# Nanobody mutations at a helix-and-loop site on a plant COG6 domain

An isoleucine in a loop of the target stood out at this site, surrounded by framework and CDR side chains of the starting nanobody. The target was the Conserved Oligomeric Golgi complex subunit 6 (COG6) C-terminal domain-containing protein from Spermatophyta. All structures and effects on binding described here were predicted computationally, and none was measured at the bench.

Target sequence: MHISTLVDREVESILERCGMLNKVSYIRNHLKKHSQSEIVLKEEFDLSKPLAEVEEMSLSSVSESLKFFFGLVAGSEGALPEFQQLQVPQLRTEVCSRVSRVLAESYELVYNAVLDPENGYLEPKTVLRHSPDQIRTILGI

Starting nanobody (VHH) sequence: EVQLVESGGGLVQTGDSLRLSCAASGSLSILSDVAWFRQAPGKQRELVARVLFLNRLDYADFAKVRFTISRDTAKQTVYLQMSSLRPEDTAVYYCAVDVYTKTYWGQGTQVTVSS

Folding the sequences together gives this model.
């Protein structure tokens, strides 16, 4: 199994367990409605309401997912359970580092989306307990 | 600022296979959207296949059976495996990557399928 496949599977598993998978999807689609993307066209987006008004993206739903995400990140070795069985330490370290970088990117998307006043979040700092830099520090990247 | 370089095109016969590669200058991750497009002479550029974030695959109808797109973030490369090539597949094939909100394009690689 290639390292990139392990990284991809673990990132998807972590994001799904904490409820961030769909949230990252909504945010990326929302960003692309104002984008110059030629890969994903505007007519493929649901542009009917602000991000905060989407039930999955409500402040309470985001808060719950971030609570799980912070819990997984704080227990950093538990965030990568499949890699504990890798026999080669350098391979295990490489996989962990790459997973951590993608997790930090995912968090930064959520962070910036919730902080952006145009997205309709009224009290964003009630749920944004860490900056993206702090998350990168916690993850060791 | 992403640079993309396609390779693997050429002249082949009907029924042959080709593998196109697109080398990226970094910044590919599972969160990136990547795609292959093609443009035949006198026609509009059309989507062939795309890998959306979190590895969601999407293919044009003509490509669903015969073509496979893949992404290798470790090698910073996007691939298009084409099989059972036909003359109507003759086109310039372009690699594309979304980084944030902007699409970056390669220069294209020519694929010509003879009878």
């Amino acid at each position: 199994m290639h390292i990139s496949t392990l990284v991809d599977r673990e990132v998807e598993s972590i994001l799904e367990r904490c409820g961030m998978l769909n949230k990252v999807s909504y945010i990326r689609n929302h960003l692309k409605k104002h984008s110059q993307s030629e890969i994903v066209l505007k007519e493929e987006f649901d542009l009917s309401k602000p991000l905060a008004e989407v039930e999955e993206m409500s402040l309470s739903s985001v808060s719950e997912s971030l609570k799980f995400f912070f819990g997984l990140v704080a227990g950093s070795e538990g965030a990568l359970p499949e890699f504990q069985q890798l026999q080669v330490p350098q391979l295990r370290t490489e996989v962990c580092s790459r997973v951590s970088r993608v997790l930090a990117e995912s968090y930064e998307l959520v962070y910036n989306a919730v902080l952006d006043p145009e997205n309709g979040y009224l009290e964003p700092k009630t749920v944004l307990r860490h900056s993206p830099d702090q998350i990168r520090t916690i993850l060791g990247i | 600022e992403v640079q993309l370089v396609e390779s693997g095109g050429g002249l082949v016969q009907t029924g042959d296979s080709l593998r196109l590669s697109c080398a990226a200058s970094g910044s590919l991750s599972i969160l990136s959207d990547v795609a292959w497009f093609r443009q035949a002479p006198g026609k509009q550029r059309e989507l062939v296949a795309r890998v959306l974030f979190l590895n969601r695959l999407d293919y044009a109808d003509f490509a669903k059976v015969r073509f496979t797109i893949s992404r290798d973030t470790a090698k910073q490369t996007v691939y298009l495996q084409m099989s059972s090539l036909r003359p109507e597949d003759t086109a310039v094939y372009y690699c594309a990557v979304d980084v944030y909100t902007k699409t970056y394009w390669g220069q294209g690689t020519q694929v010509t399928v003879s009878s």

Residues were numbered sequentially along each chain, without an antibody scheme. The isoleucine, target I39, lay against binder A35, F37, R50, A96, D98 and T103, while CDR1 and CDR2 also reached the neighbouring helices. Each round mutated the current lead, initially the starting nanobody, and was compared with it.

## Round 1: S32N + L54I

S32N + L54I was predicted to improve binding and became the current lead. In CDR2, I54 kept the leucine's contact with target L21 and also reached target E12, whereas CDR1 position 32 only grazed target R28 before and after. Elsewhere, binder Y100 gained target L109 and binder I30 lost target V102, among other shifts. Broader packing at position 54 may have helped, but neither mutation was tested alone.

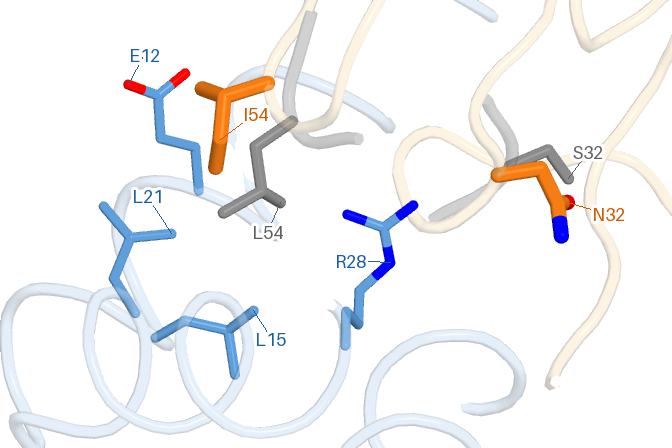
L54I and S32N near target E12, L15, L21 and R28, with old side chains gray, new ones orange and target residues blue. Throughout, dashed lines are the polar contacts of just the one model drawn; the text follows the consensus of the predictions, so the two can differ.

## Round 2: I30V + F53M

I30V + F53M ranked lower and was discarded. In CDR1, the shorter V30 stayed against target D8 but no longer reached target V11. In CDR2, M53 met the same target residues as the phenylalanine: L21, V24, S25 and R28. Either the missing methyl group or the missing ring could have been responsible.

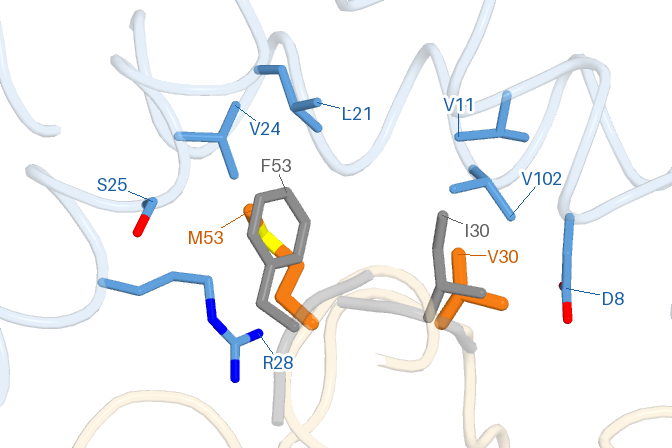
F53M and I30V with target D8, V11, L21, V24, S25, R28 and V102.

## Round 3: I30V

I30V alone came out behind in the prediction and was not kept. The valine retained target D8 and exchanged target V11 for V102, while binder L31 lost V102 and binder I54 lost target L21. New hydrogen bonds from CDR3 to the target loop apparently did not compensate for this altered packing.

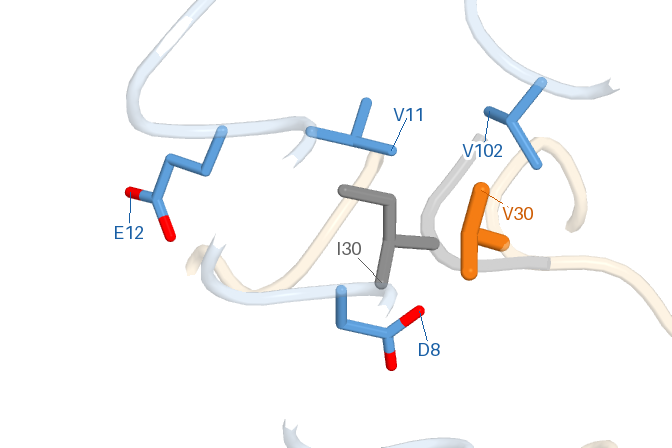
I30V beside target D8, V11, E12 and V102.

## Round 4: F53M

With F53M alone, the modelled interaction got weaker, so F53 stayed. Methionine still lay against target V24, S25 and R28 but lost L21. A rigid, flat ring probably covered this helix face better than a flexible chain, even when both reached the same residues, as in round 2.

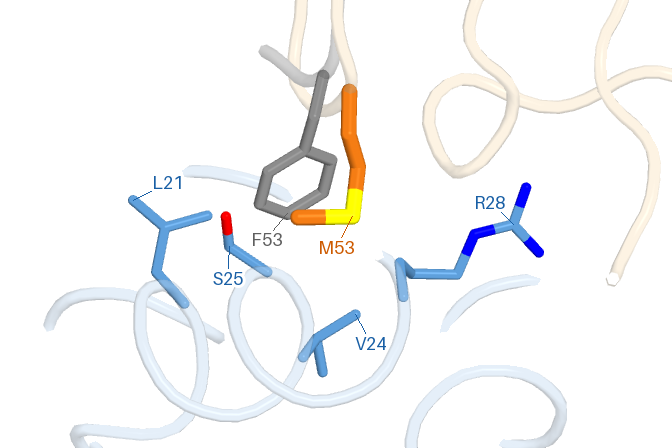
F53M against target L21, V24, S25 and R28.

## Round 5: D33G + A35G

D33G + A35G was far less likely to bind, by the model, and was dropped. In the current lead's CDR1, D33 formed salt bridges with target R28 and K32, and A35 rested on target I39. The mutant could not be placed reliably on the target. Glycine removed both side chains and may also have loosened the backbone.

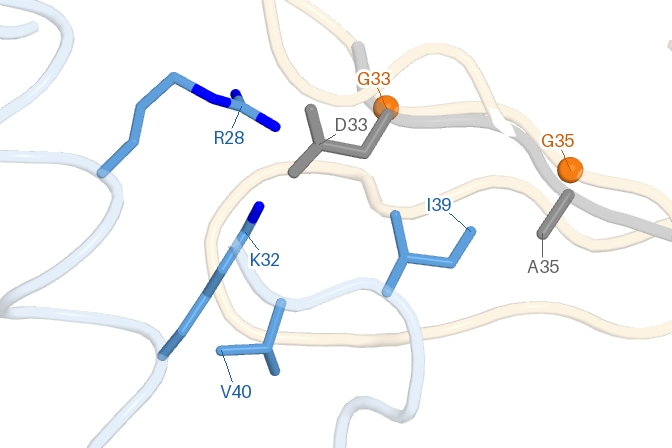
D33G and A35G with target R28, K32, I39 and V40.

## Round 6: D33Q

D33Q was predicted to impair binding and was rejected. The neutral glutamine gave up the salt bridges to target R28 and K32 and merely brushed target N29, I39 and V40. Although CDR3 gained hydrogen bonds to the target loop's backbone, the result suggested that this basic patch favored a negatively charged partner.

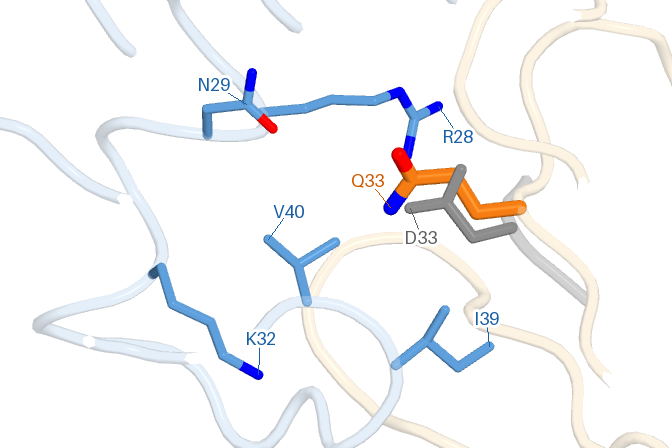
D33Q among target R28, N29, K32, I39 and V40.

## Round 7: L31H + F53N

L31H + F53N ranked far lower, leaving the current lead unchanged. Binder L31 in CDR1 had contacted target V102 and E105 and made a backbone hydrogen bond to target R28, while binder F53 had covered the helix from L21 to R28. No dependable arrangement emerged for the mutant. Replacing hydrophobic side chains with polar ones was a plausible cause, though their separate effects were unknown.

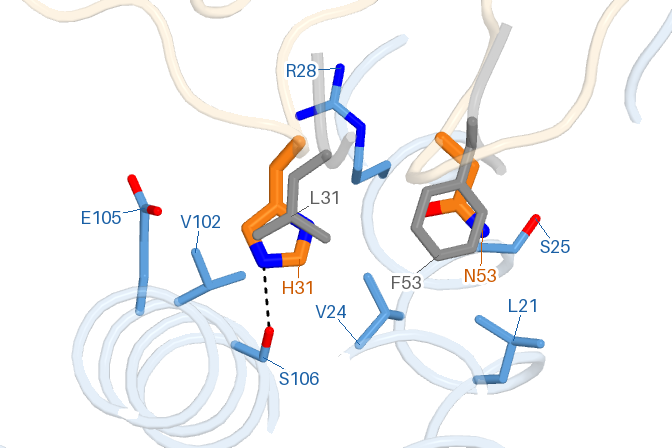
L31H and F53N with target L21, V24, S25, R28, V102, E105 and S106.

## Round 8: I54F + V97L

I54F + V97L came out ahead in the prediction and was carried forward. Binder F54 added target L15 to its contacts with E12 and L21, although binder F53 lost target L21, V24 and R28. CDR3 position 97 remained at the fringe of target I39. The larger ring plausibly filled more of the hydrophobic patch, but a contribution from V97L could not be excluded.

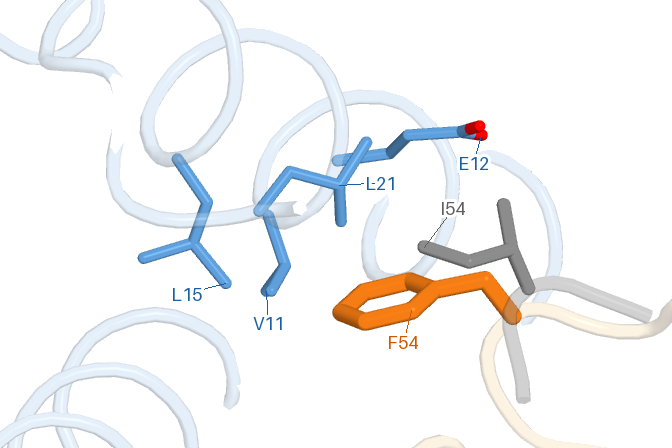
I54F beside target V11, E12, L15 and L21.

## Round 9: T101P

T101P weakened the modelled interaction and was set aside. In CDR3, T101 had lain against target L31, H34 and S35, whereas proline only skimmed S35 and Q36. Binder Y100 also traded target L109 for L31 and S35, suggesting that proline's restricted backbone had reshaped the tip of CDR3.

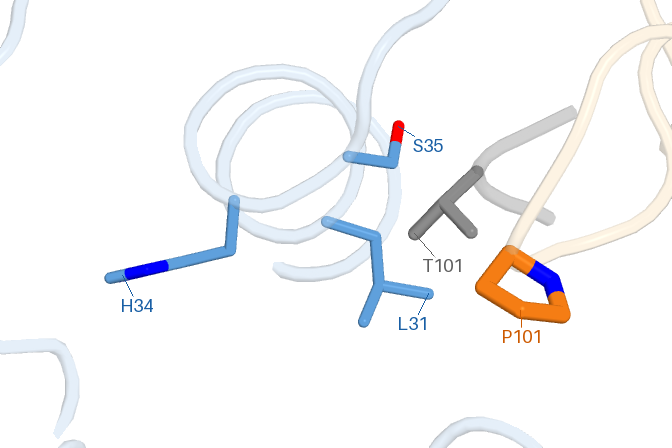
T101P near target L31, H34 and S35.

## Round 10: S29N + I30V

S29N + I30V ranked higher and became the current lead. In CDR1, N29 hydrogen-bonded to target E105, which the serine had scarcely reached. Position 30 kept target D8, and binder F53 recovered target L21, V24 and R28. Unlike in round 3, I30 had no contact with target V11 to lose, which may have made valine acceptable. The gain could not be assigned to either mutation.

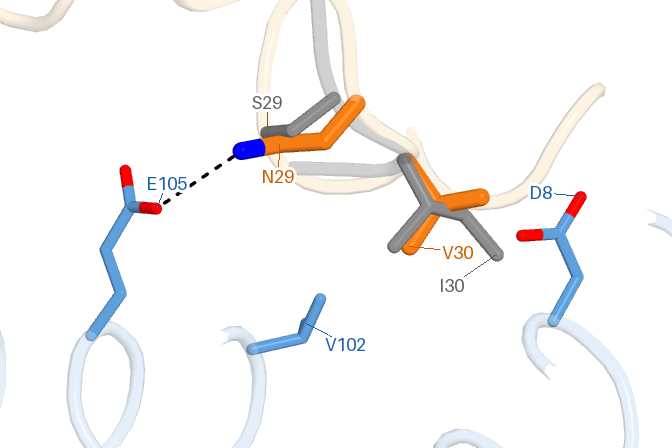
I30V and S29N with target D8, V102 and E105.

## Round 11: A35S + Y100R

A35S + Y100R was predicted to impair binding severely and was discarded. Binder S35 made only marginal contact with target I39, where alanine had packed. In CDR3, R100 kept target L109 but lost the tyrosine's contacts with target L31 and E105, including the hydrogen bond. Binder R50 also lost its polar links to target I39 and E44. Both replacements may have been too polar for their hydrophobic neighbours.

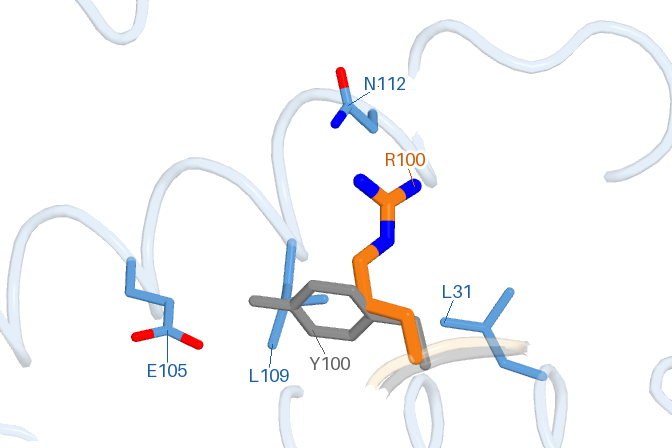
Y100R near target L31, E105, L109 and N112.

## Round 12: Y100F + T101G

Y100F + T101G fell behind in the prediction and was not adopted. Lacking a hydroxyl, binder F100 touched target E105 and L109 without the hydrogen bond, and it lost target L31. Binder G101 exchanged packing against target L31 and H34 for a backbone hydrogen bond to target S35. The salt bridge from binder R50 to target E44 also disappeared, so several losses could have contributed.

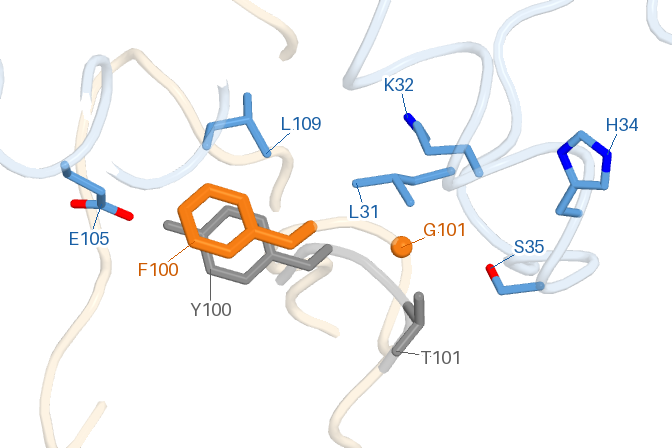
Y100F and T101G with target L31, K32, H34, S35, E105 and L109.

## Round 13: R50I + T101L

With R50I + T101L, the modelled interaction got much weaker, and the current lead stood. In CDR2, R50 had packed against target I39, hydrogen-bonded to its backbone and paired with target E44, whereas the short, uncharged I50 hardly reached I39. Binder L101 kept target L31 and swapped H34 for S35, while binder Y100 lost its hydrogen bond to target E105. Removing arginine offered a chemical explanation, but its effect was not isolated.

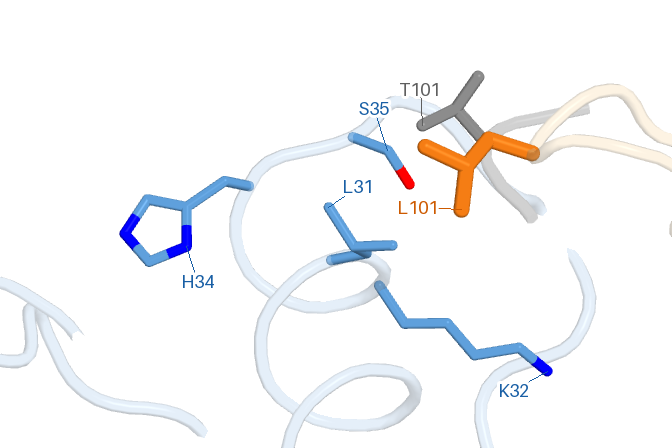
T101L beside target L31, K32, H34 and S35.

## Round 14: N32Y

N32Y made the nanobody more likely to bind, by the model, and was retained. The asparagine had only grazed target R28 and E105, but tyrosine both packed against E105 and hydrogen-bonded to it. Binder N29 also gained target V102, and binder Y100 shifted its packing from target E105 to R28. Tyrosine probably spanned a gap that serine and asparagine had left open.

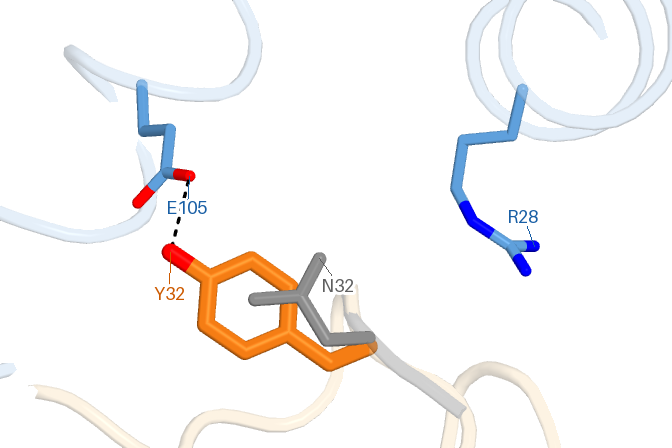
N32Y with target R28 and E105.

## Round 15: V30P + Y100F

V30P + Y100F ranked far lower and was rejected. Binder P30 kept target D8 and added V102. Binder F100 lay against target R28, E105 and L109 but lost target L31 and the E105 hydrogen bond. As in round 12, binder R50 separated from target E44. Proline may have strained CDR1, although the contacts did not explain the size of the drop.

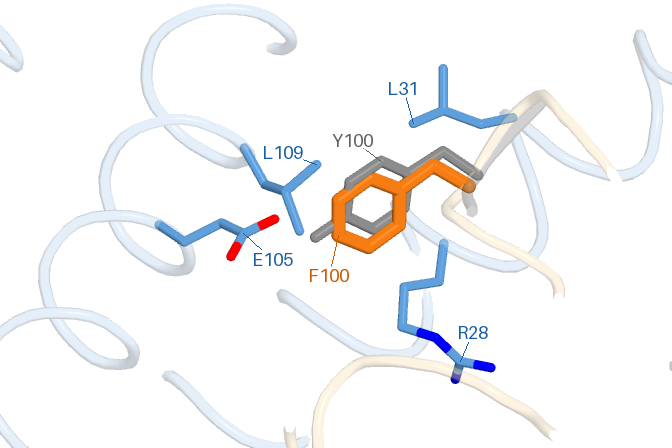
Y100F among target R28, L31, E105 and L109.

## Round 16: L31Q + D33E

L31Q + D33E came out far behind in the prediction and was dropped. Binder L31 had engaged target R28, V102 and E105, and binder D33 had bridged target R28 and K32, but the mutant had no trustworthy placement. Since glutamate preserved the charge, its extra length, the polarity of glutamine, or both may have disrupted the fit.

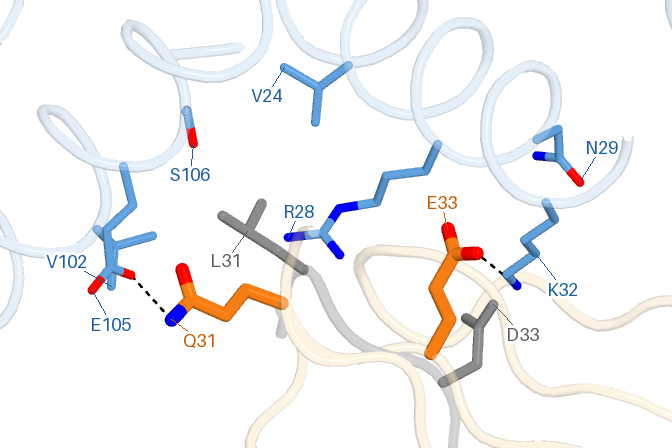
L31Q and D33E with target V24, R28, N29, K32, V102, E105 and S106.

## The resulting design and the target's preferences

The best design arose in round 14 and carried S29N + I30V + S32Y + L54F + V97L relative to the start. It ranked far higher than the starting nanobody, and its interface was predicted with confidence.

Final sequence: EVQLVESGGGLVQTGDSLRLSCAASGSLNVLYDVAWFRQAPGKQRELVARVLFFNRLDYADFAKVRFTISRDTAKQTVYLQMSSLRPEDTAVYYCALDVYTKTYWGQGTQVTVSS

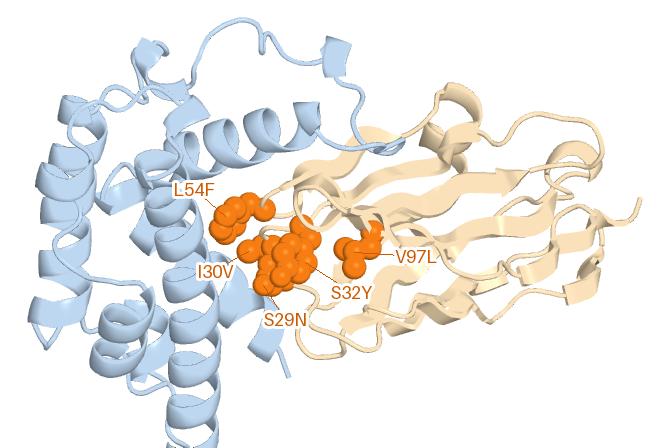
The whole final complex, with the target pale blue, the binder pale orange and side chains that differ from the start as orange spheres.

On the target's helices, the predictions favored hydrophobic coverage bordered by polar contacts. The preferred binder had F53 across target L21, V24, S25 and R28, F54 against target V11, E12, L15 and L21, and L31 against target V102. Its D33 matched the positive charges of target R28 and K32, while its N29, Y32 and Y100 supplied hydrogen bonds to target E105.

Around the target loop, the predictions favored keeping the binder's small A35 against target I39, its long, basic R50 between the I39 backbone and target E44, and threonine at position 101. Binder R45, D98 and W105 also contacted this loop but were never varied.

Single mutations supported the binder's Y32, D33, F53 and T101, whereas the other preferences rested on paired mutations, and the choice at position 30 appeared to depend on context. The predictions argued against polar replacements for binder L31, A35 or F53, against removing the charge of D33 or R50 or the hydroxyl of Y100, and against glycine or proline at the contact positions where they were tried.